The site to be covered on this bacterial ThiS family protein poses a mixed chemical problem. Aromatic rings, prolines and leucines lie beside arginines and loop backbone, so a binder has to bury greasy surface without leaving polar groups stranded. The binder here is a helical minibinder of 74 residues. All structures and binding outcomes below are computed predictions, with no measurements behind them.

Target sequence: MVTKDKEGRTVTIHIFGFLRRHLDARGLPYVLTETVPDTGMSAHALVERLLIPPKEVEAVFKNGQVINIYDLVGPGDRVALLPHGTPGPYRFFLGMDRENRARAKREAGEELS

Starting binder: PSIEELERRGIAIVERVIADPSKAVVERAIRETKELIRLVKKQPKTMSSEEVLDLSQALLQVLERMLAKIKAAQ

In silico complex, binder last:
Amino acid sequence: MVTKDKEGRTVTIHIFGFLRRHLDARGLPYVLTETVPDTGMSAHALVERLLIPPKEVEAVFKNGQVINIYDLVGPGDRVALLPHGTPGPYRFFLGMDRENRARAKREAGEELS
Amino acid sequence: PSIEELERRGIAIVERVIADPSKAVVERAIRETKELIRLVKKQPKTMSSEEVLDLSQALLQVLERMLAKIKAAQ
Repeated sequence: MVTKDKEGRTVTIHIFGFLRRHLDARGLPYVLTETVPDTGMSAHALVERLLIPPKEVEAVFKNGQVINIYDLVGPGDRVALLPHGTPGPYRFFLGMDRENRARAKREAGEELS
Repeated sequence: PSIEELERRGIAIVERVIADPSKAVVERAIRETKELIRLVKKQPKTMSSEEVLDLSQALLQVLERMLAKIKAAQ
């Protein structure tokens, strides 16, 4: 019987590439389970909680789809964190370049509408 | 085949879909990506082979979503 909200309020995070060095330093596995609010939390905040510098994360995938790092992830989501260095055709096709441009605009224009 | 060759195959699949995102090309890309994943899984588990595997699995998910959208539009 599943009675704990904890199992229904978690995300699974897959850590790729050079980002794994931050897990190695702490003796952690490359697939993590993290409790998140029912309303979700930004992937950026999740990355910070994992003690991974957000500037090292080139792309975030949610359930196989690229998202902006500031978008919400919520219970039941499968999250993947990718470092810089992804081959260009993959980066273009998977939508990483598009989301990185949107992220840069947001970060440069924080407080602007 | 080497992991470098398998990585090159993945890039080629992506390039062909970018050039022609038709249903037939996407369906072929899905089959090729599934074969690629199978072959990468036979490689020794190294940082390189794990990375190629993860990218190939993400590619497959995107291709399958593309095919679903194409079918829904018909």

Each mutant is made from the baseline, the best design so far, and mutations always refer to the binder.

The first mutant combines Asp54Asn, Ser56Phe and Arg65Lys on helix 3. Asp54 lies against target Phe16 and pairs with target Arg20, Ser56 grazes target Tyr90, and Arg65 meets the target loop at Gln65 and the Asn63 backbone. This sequence is predicted to bind far more loosely and is dropped. It has no reliably modelled pose, so a lost salt bridge is only one possible cause.

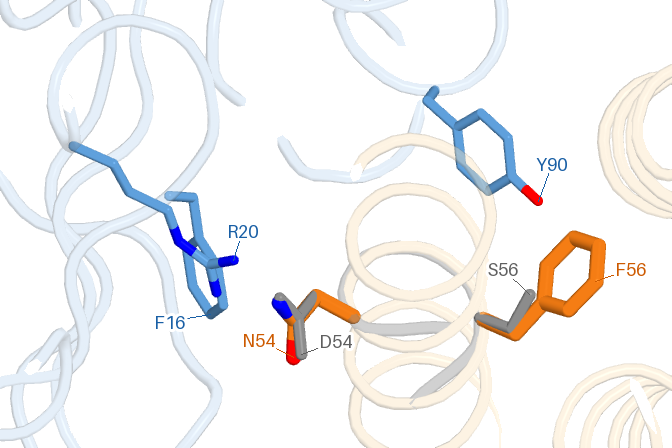
Asp54Asn and Ser56Phe, overlaid on the earlier pose near target Phe16, Arg20 and Tyr90, with old side chains gray, new ones orange and target residues blue. Throughout, dashed lines are the polar contacts of just the one model drawn; the text counts only contacts that most of the models share.

Gln61His replaces a helix 3 glutamine that rests on target Gly64 and hydrogen-bonds to its backbone. The predicted bottom line is binding about unaffected, and Gln61 stays. Histidine keeps the packing without the hydrogen bond, suggesting that this bond adds little.

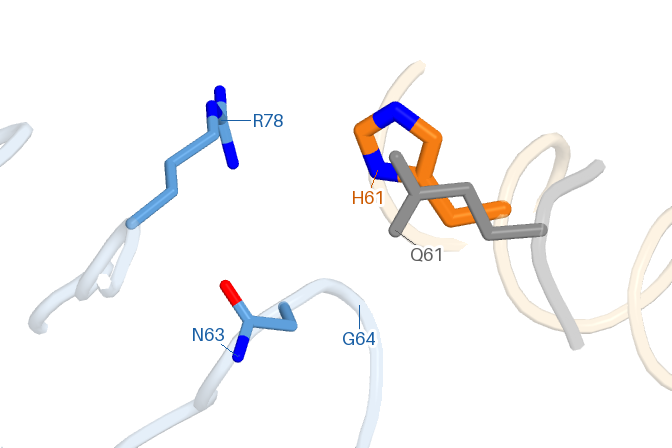
Gln61His beside target Asn63, Gly64 and Arg78.

Glu51Asp, Asp54Ala and Val62Ile come together on helix 3. Glu51 brushes target Gly17, Asp54 engages target Phe16 and Arg20, and Val62 covers target Phe93 and Leu94. With these mutations, the modelled complex weakens greatly. No dependable pose emerges, and the blame cannot be divided.

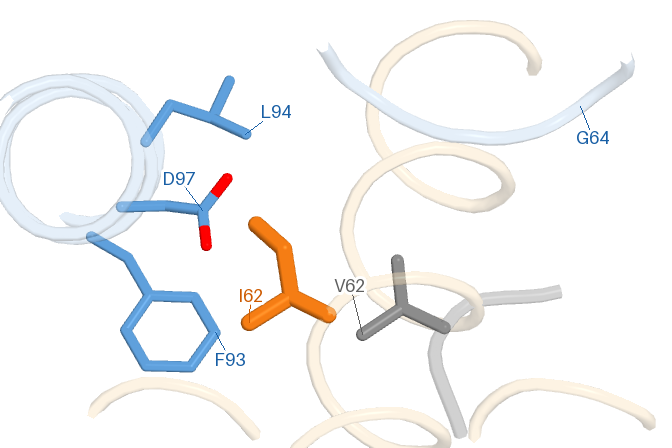
Val62Ile among target Gly64, Phe93, Leu94 and Asp97.

Ile11Met, Val62Gln and Arg65Asp span both contact helices. Ile11, on helix 1, sits against target Pro87, Pro89 and Tyr90, while Val62 meets target Phe93 and Leu94, and Arg65 the target's Asn63 loop. Against the baseline, this mutant is predicted to bind more weakly. Its placement is uncertain, so contacts offer no explanation.

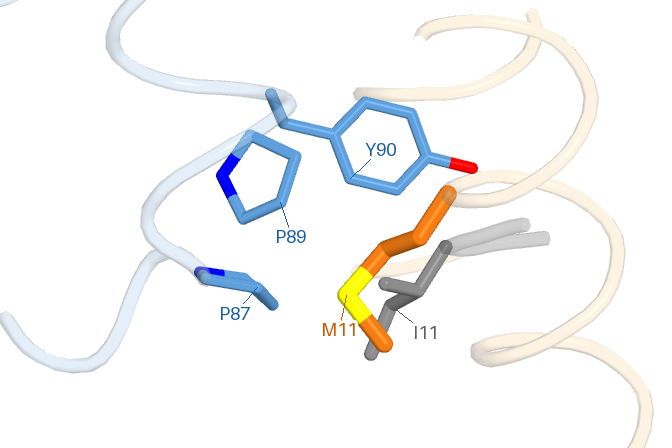
Ile11Met beside target Pro87, Pro89 and Tyr90.

Glu50Lys reverses the charge of a helix 3 residue that forms a salt bridge with target Arg20. The mutant is expected to bind far more weakly than the baseline. Although its pose is unresolved, trading attraction for repulsion is the likely cause.

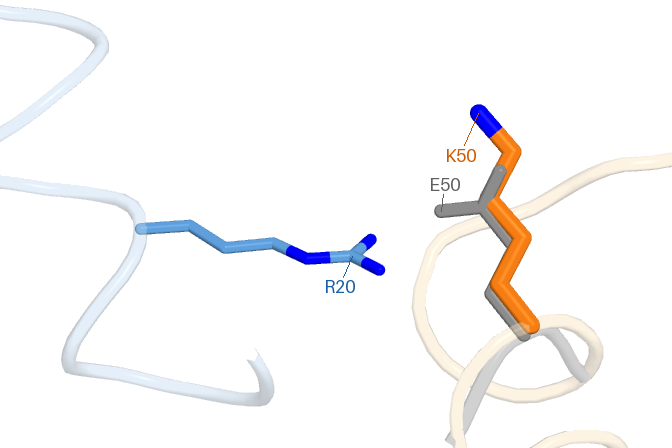
Glu50Lys, overlaid on the earlier pose beside target Arg20.

Val17Glu, Leu55His and Arg65Lys alter three separate contacts. Val17 on helix 1 touches target Phe93, Leu55 on helix 3 touches target Thr86 and Tyr90, and Arg65 reaches target Asn63 and Gln65. This sequence is predicted to bind more loosely. There is no trustworthy pose, though polar groups may be costly on these largely greasy surfaces.

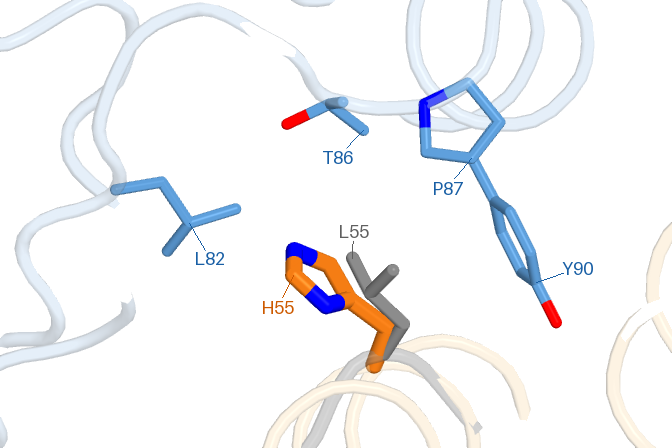
Leu55His, overlaid on the earlier pose near target Leu82, Thr86, Pro87 and Tyr90.

Val52Leu, Leu59Val and Val62Lys all lie on helix 3. Val52 has no lasting contact, Leu59 rests on target Tyr90 and Phe93, and Val62 on target Phe93 and Leu94. The predicted result is greatly improved binding, and all three enter the baseline.

Leu52 now grazes target Tyr90, and Val59 adds target Leu94 to its partners. Lys62 lies along target Phe93 and hydrogen-bonds to its backbone. Lysine plausibly suits this spot because its carbon chain can cover a ring while its amine reaches a carbonyl, but no mutant isolates its contribution.

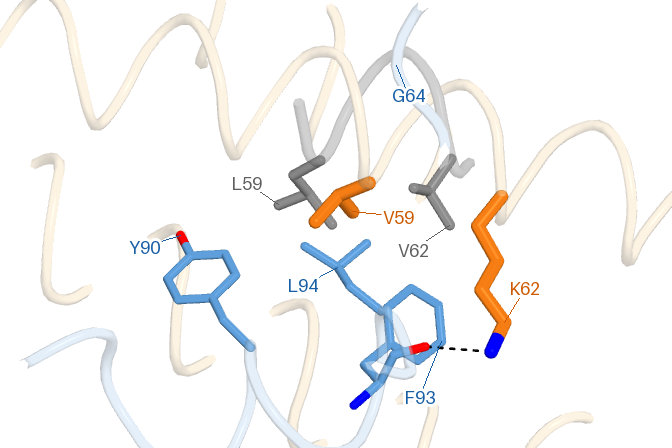
Leu59Val and Val62Lys with target Gly64, Tyr90, Phe93 and Leu94.

Ile11Lys puts lysine where isoleucine meets target Pro87, Pro89 and Tyr90. Owing to this mutation, the modelled complex weakens, so Ile11 stays. Lysine keeps the other contacts but loses target Pro89, probably because a flexible, charged chain fills this nonpolar patch less well.

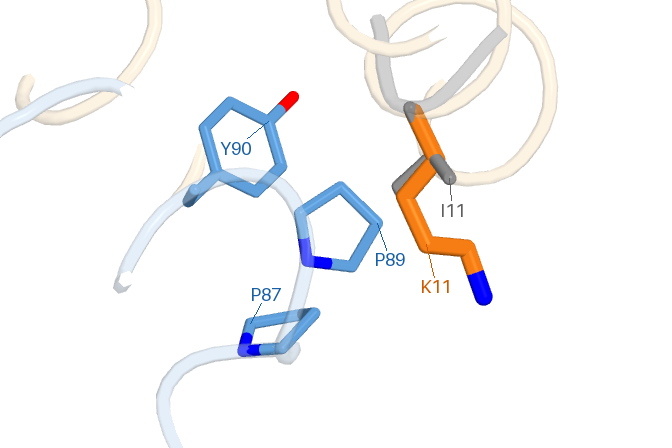
Ile11Lys against target Pro87, Pro89 and Tyr90.

Glu51Trp enlarges a residue that only skims target Phe16, Gly17, Leu82 and Thr86. Compared with the baseline, the mutant is predicted to bind far more weakly. Tryptophan presses on target Leu82, Pro83, Gly85 and Thr86, while binder Leu55 loses its contact with target Leu82. The ring may disturb existing packing, so new contacts need not mean a better fit.

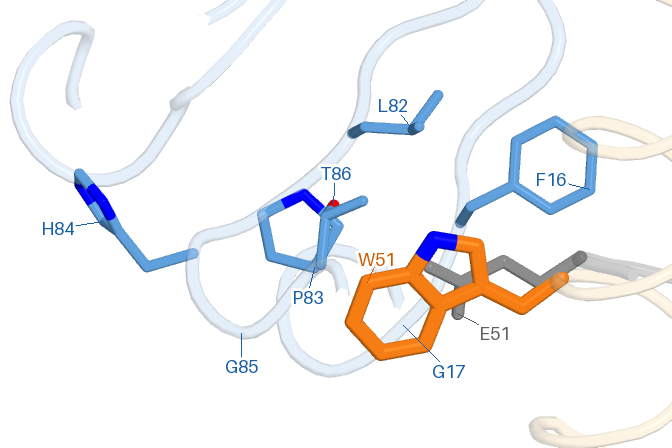
Glu51Trp with target Phe16, Gly17 and the stretch from Leu82 to Thr86.

Arg65Asp changes an arginine that, in this baseline, rests against target Gln65. Weaker binding is expected. Aspartate hardly reaches that glutamine, and binder Gln61 loses a hydrogen bond it now makes to the backbone of target Asn63. The long arginine may help seat this end of the helix.

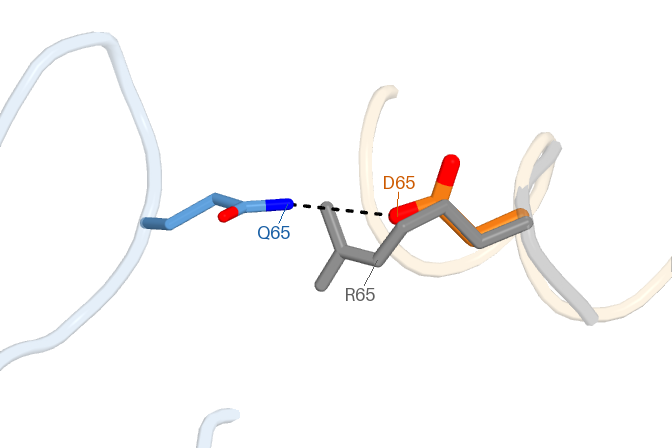
Arg65Asp beside target Gln65.

Glu50Trp, Lys62Glu and Leu63Val change the partner of target Arg20 and two helix 3 residues lying on target Phe93. This sequence is predicted to bind far more loosely. Trp50 makes no stable contact, and although Glu62 and Val63 still touch target Phe93, the backbone hydrogen bond is gone. Either lost polar interaction could contribute.

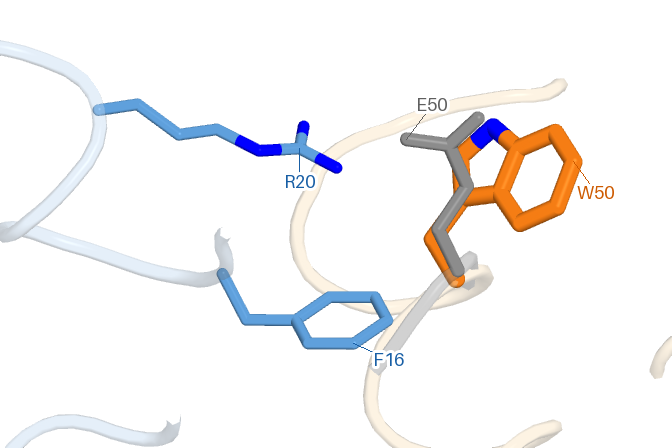
Glu50Trp near target Phe16 and Arg20.

Val17Phe places a ring where valine touches target Phe93. The computed verdict is much poorer binding. Phe17 touches the same residue, so the contacts do not explain the loss, though crowding is possible.

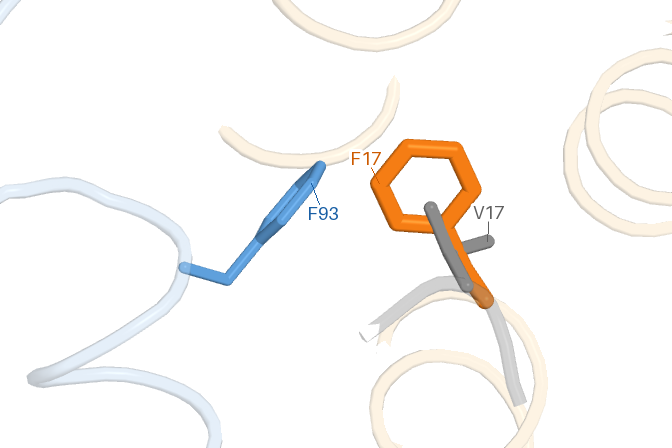
Val17Phe against target Phe93.

Asp54Glu lengthens an acid that lies on target Phe16 and, in this baseline, pairs with target Arg78. Owing to this mutation, the modelled complex strengthens greatly, and Glu54 joins the baseline. Glutamate keeps both interactions and also reaches target Ala80. The extra methylene probably improves packing on the target's strands while preserving the salt bridge.

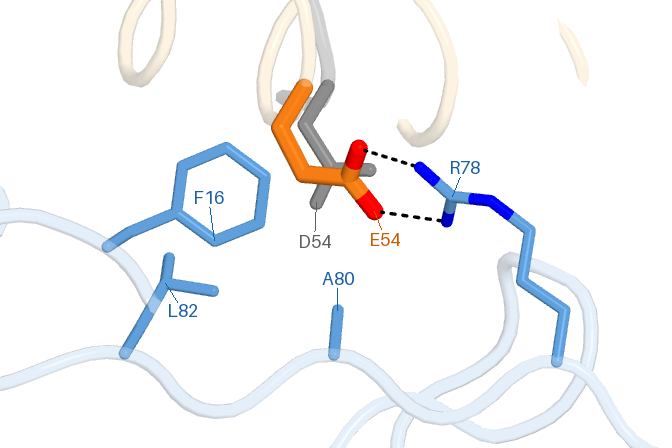
Asp54Glu with target Phe16, Arg78, Ala80 and Leu82.

Glu7Arg, Leu52Phe and Leu55Ile surround target Tyr90. Glu7, on helix 1, and Leu52 only graze it, whereas Leu55 lies against it and target Leu82 and Thr86. Mutant and baseline are predicted to bind about the same, so the baseline stands. Arg7 remains peripheral, Phe52 settles on the tyrosine, and Ile55 exchanges target Thr86 for target Phe61 and Leu94. Binder Glu51 also gains packing on target Phe16, yet these additions bring no evident benefit.

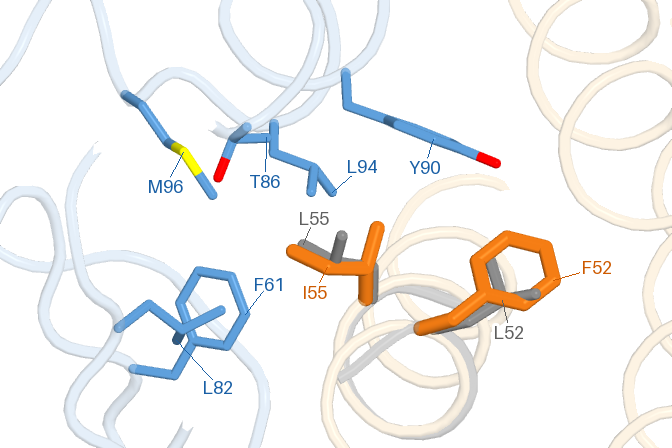
Leu55Ile and Leu52Phe with target Phe61, Leu82, Thr86, Tyr90 and Leu94.

Ile11Val, Leu52Ile and Lys62Phe are tried together. Ile11 covers target Pro87, Pro89 and Tyr90, Leu52 brushes that tyrosine, and Lys62 hydrogen-bonds to target Phe93. Far weaker binding than the baseline is expected. Val11 keeps its partners, Ile52 loses touch, and Phe62 retains packing without the hydrogen bond. That missing bond is a plausible but unisolated cause.

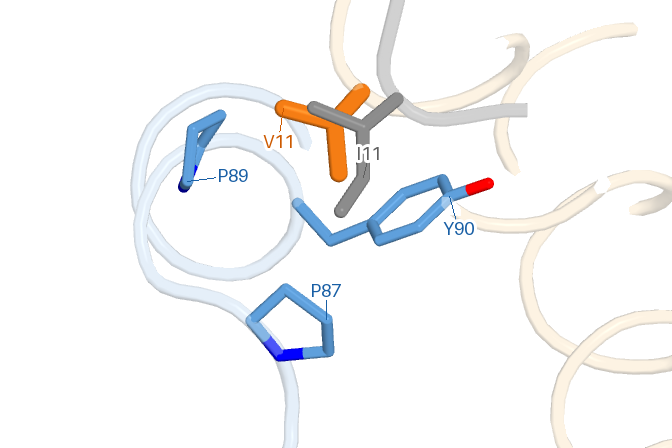
Ile11Val beside target Pro87, Pro89 and Tyr90.

Ala58Val enlarges a helix 3 residue facing target Phe61 and Leu94. This sequence is predicted to bind about as tightly as before, and Ala58 stays. Valine adds target Gly64, but binder Gln61 loses its hold on that loop and binder Glu50 leaves target Phe16. Gains and losses may cancel.

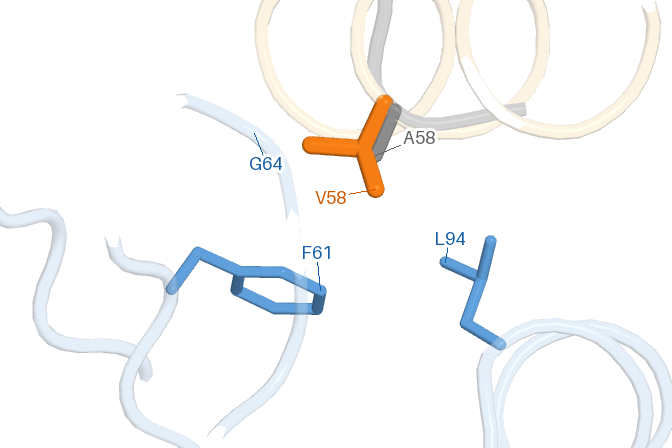
Ala58Val among target Phe61, Gly64 and Leu94.

Glu51Gln, Glu54Phe and Ala58Leu remove two charges and add bulk. Glu51 skims target Phe16, Gly17, Pro83 and Thr86, Glu54 engages target Phe16, Ala80 and Arg78, and Ala58 faces target Phe61 and Leu94. On balance, predicted binding is about unaffected, and none is kept.

Gln51 remains marginal, and Leu58 adds target Gly64. Phe54 gives up the salt bridge but spreads over target Phe16, Phe61, Ala80 and Leu82, while binder Glu50, Leu55 and Gln61 lose some contact. Added nonpolar packing may compensate, suggesting that position 54 does not strictly require a charge.

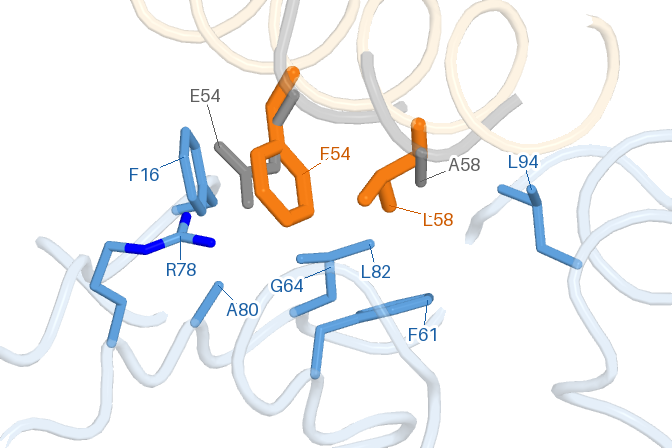
Glu54Phe and Ala58Leu with target Phe16, Phe61, Gly64, Arg78, Ala80, Leu82 and Leu94.

Ile11Val, Glu50Lys and Arg65Thr touch separate parts of the site. Ile11 meets target Pro87, Pro89 and Tyr90, Glu50 meets target Phe16 and Arg20, and Arg65 meets target Gln65. With these mutations, the modelled complex weakens. Val11 keeps its contacts, Thr65 has no steady partner, and Lys50 brings positive charge close to target Arg20. Repulsion would agree with the result for Glu50Lys alone.

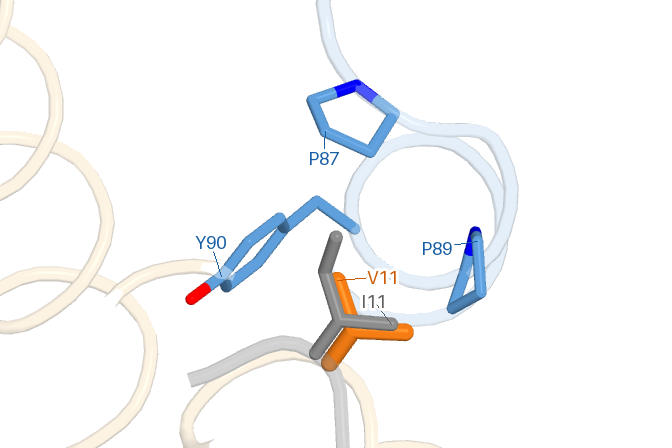
Ile11Val with target Pro87, Pro89 and Tyr90.

The best design overall carries Val52Leu, Asp54Glu, Leu59Val and Val62Lys, and is predicted to bind far more tightly than the start.

Final binder: PSIEELERRGIAIVERVIADPSKAVVERAIRETKELIRLVKKQPKTMSSEELLELSQAVLQKLERMLAKIKAAQ

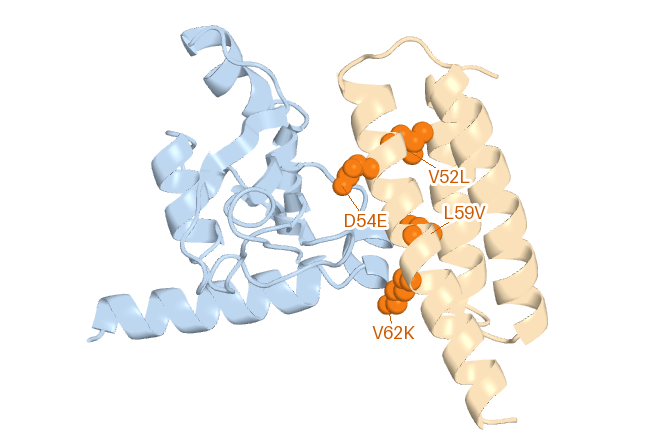
The whole final complex, with the target pale blue, the binder pale orange and side chains that differ from the start as orange spheres.

The predictions favor a binder that surrounds the target's Pro89, Tyr90, Phe93 and Leu94 with aliphatic side chains. Binder Ile11, Val14, Val17 and Ile18 supply these from helix 1, and Leu55, Ala58, Val59, Leu63 and Met66 from helix 3. Around that core, they favor an acid at binder position 50 facing target Arg20, and glutamate over aspartate at 54, long enough to reach target Ala80. They also favor arginine over aspartate at 65 and, as part of a set with Leu52 and Val59, a lysine at 62 that reaches the backbone of target Phe93.

The predictions disfavor lysine at binder positions 11 and 50, phenylalanine at 17 and tryptophan at 51. Positions 58 and 61 tolerate some change, but added bulk or a longer list of contacts does not by itself improve predicted binding.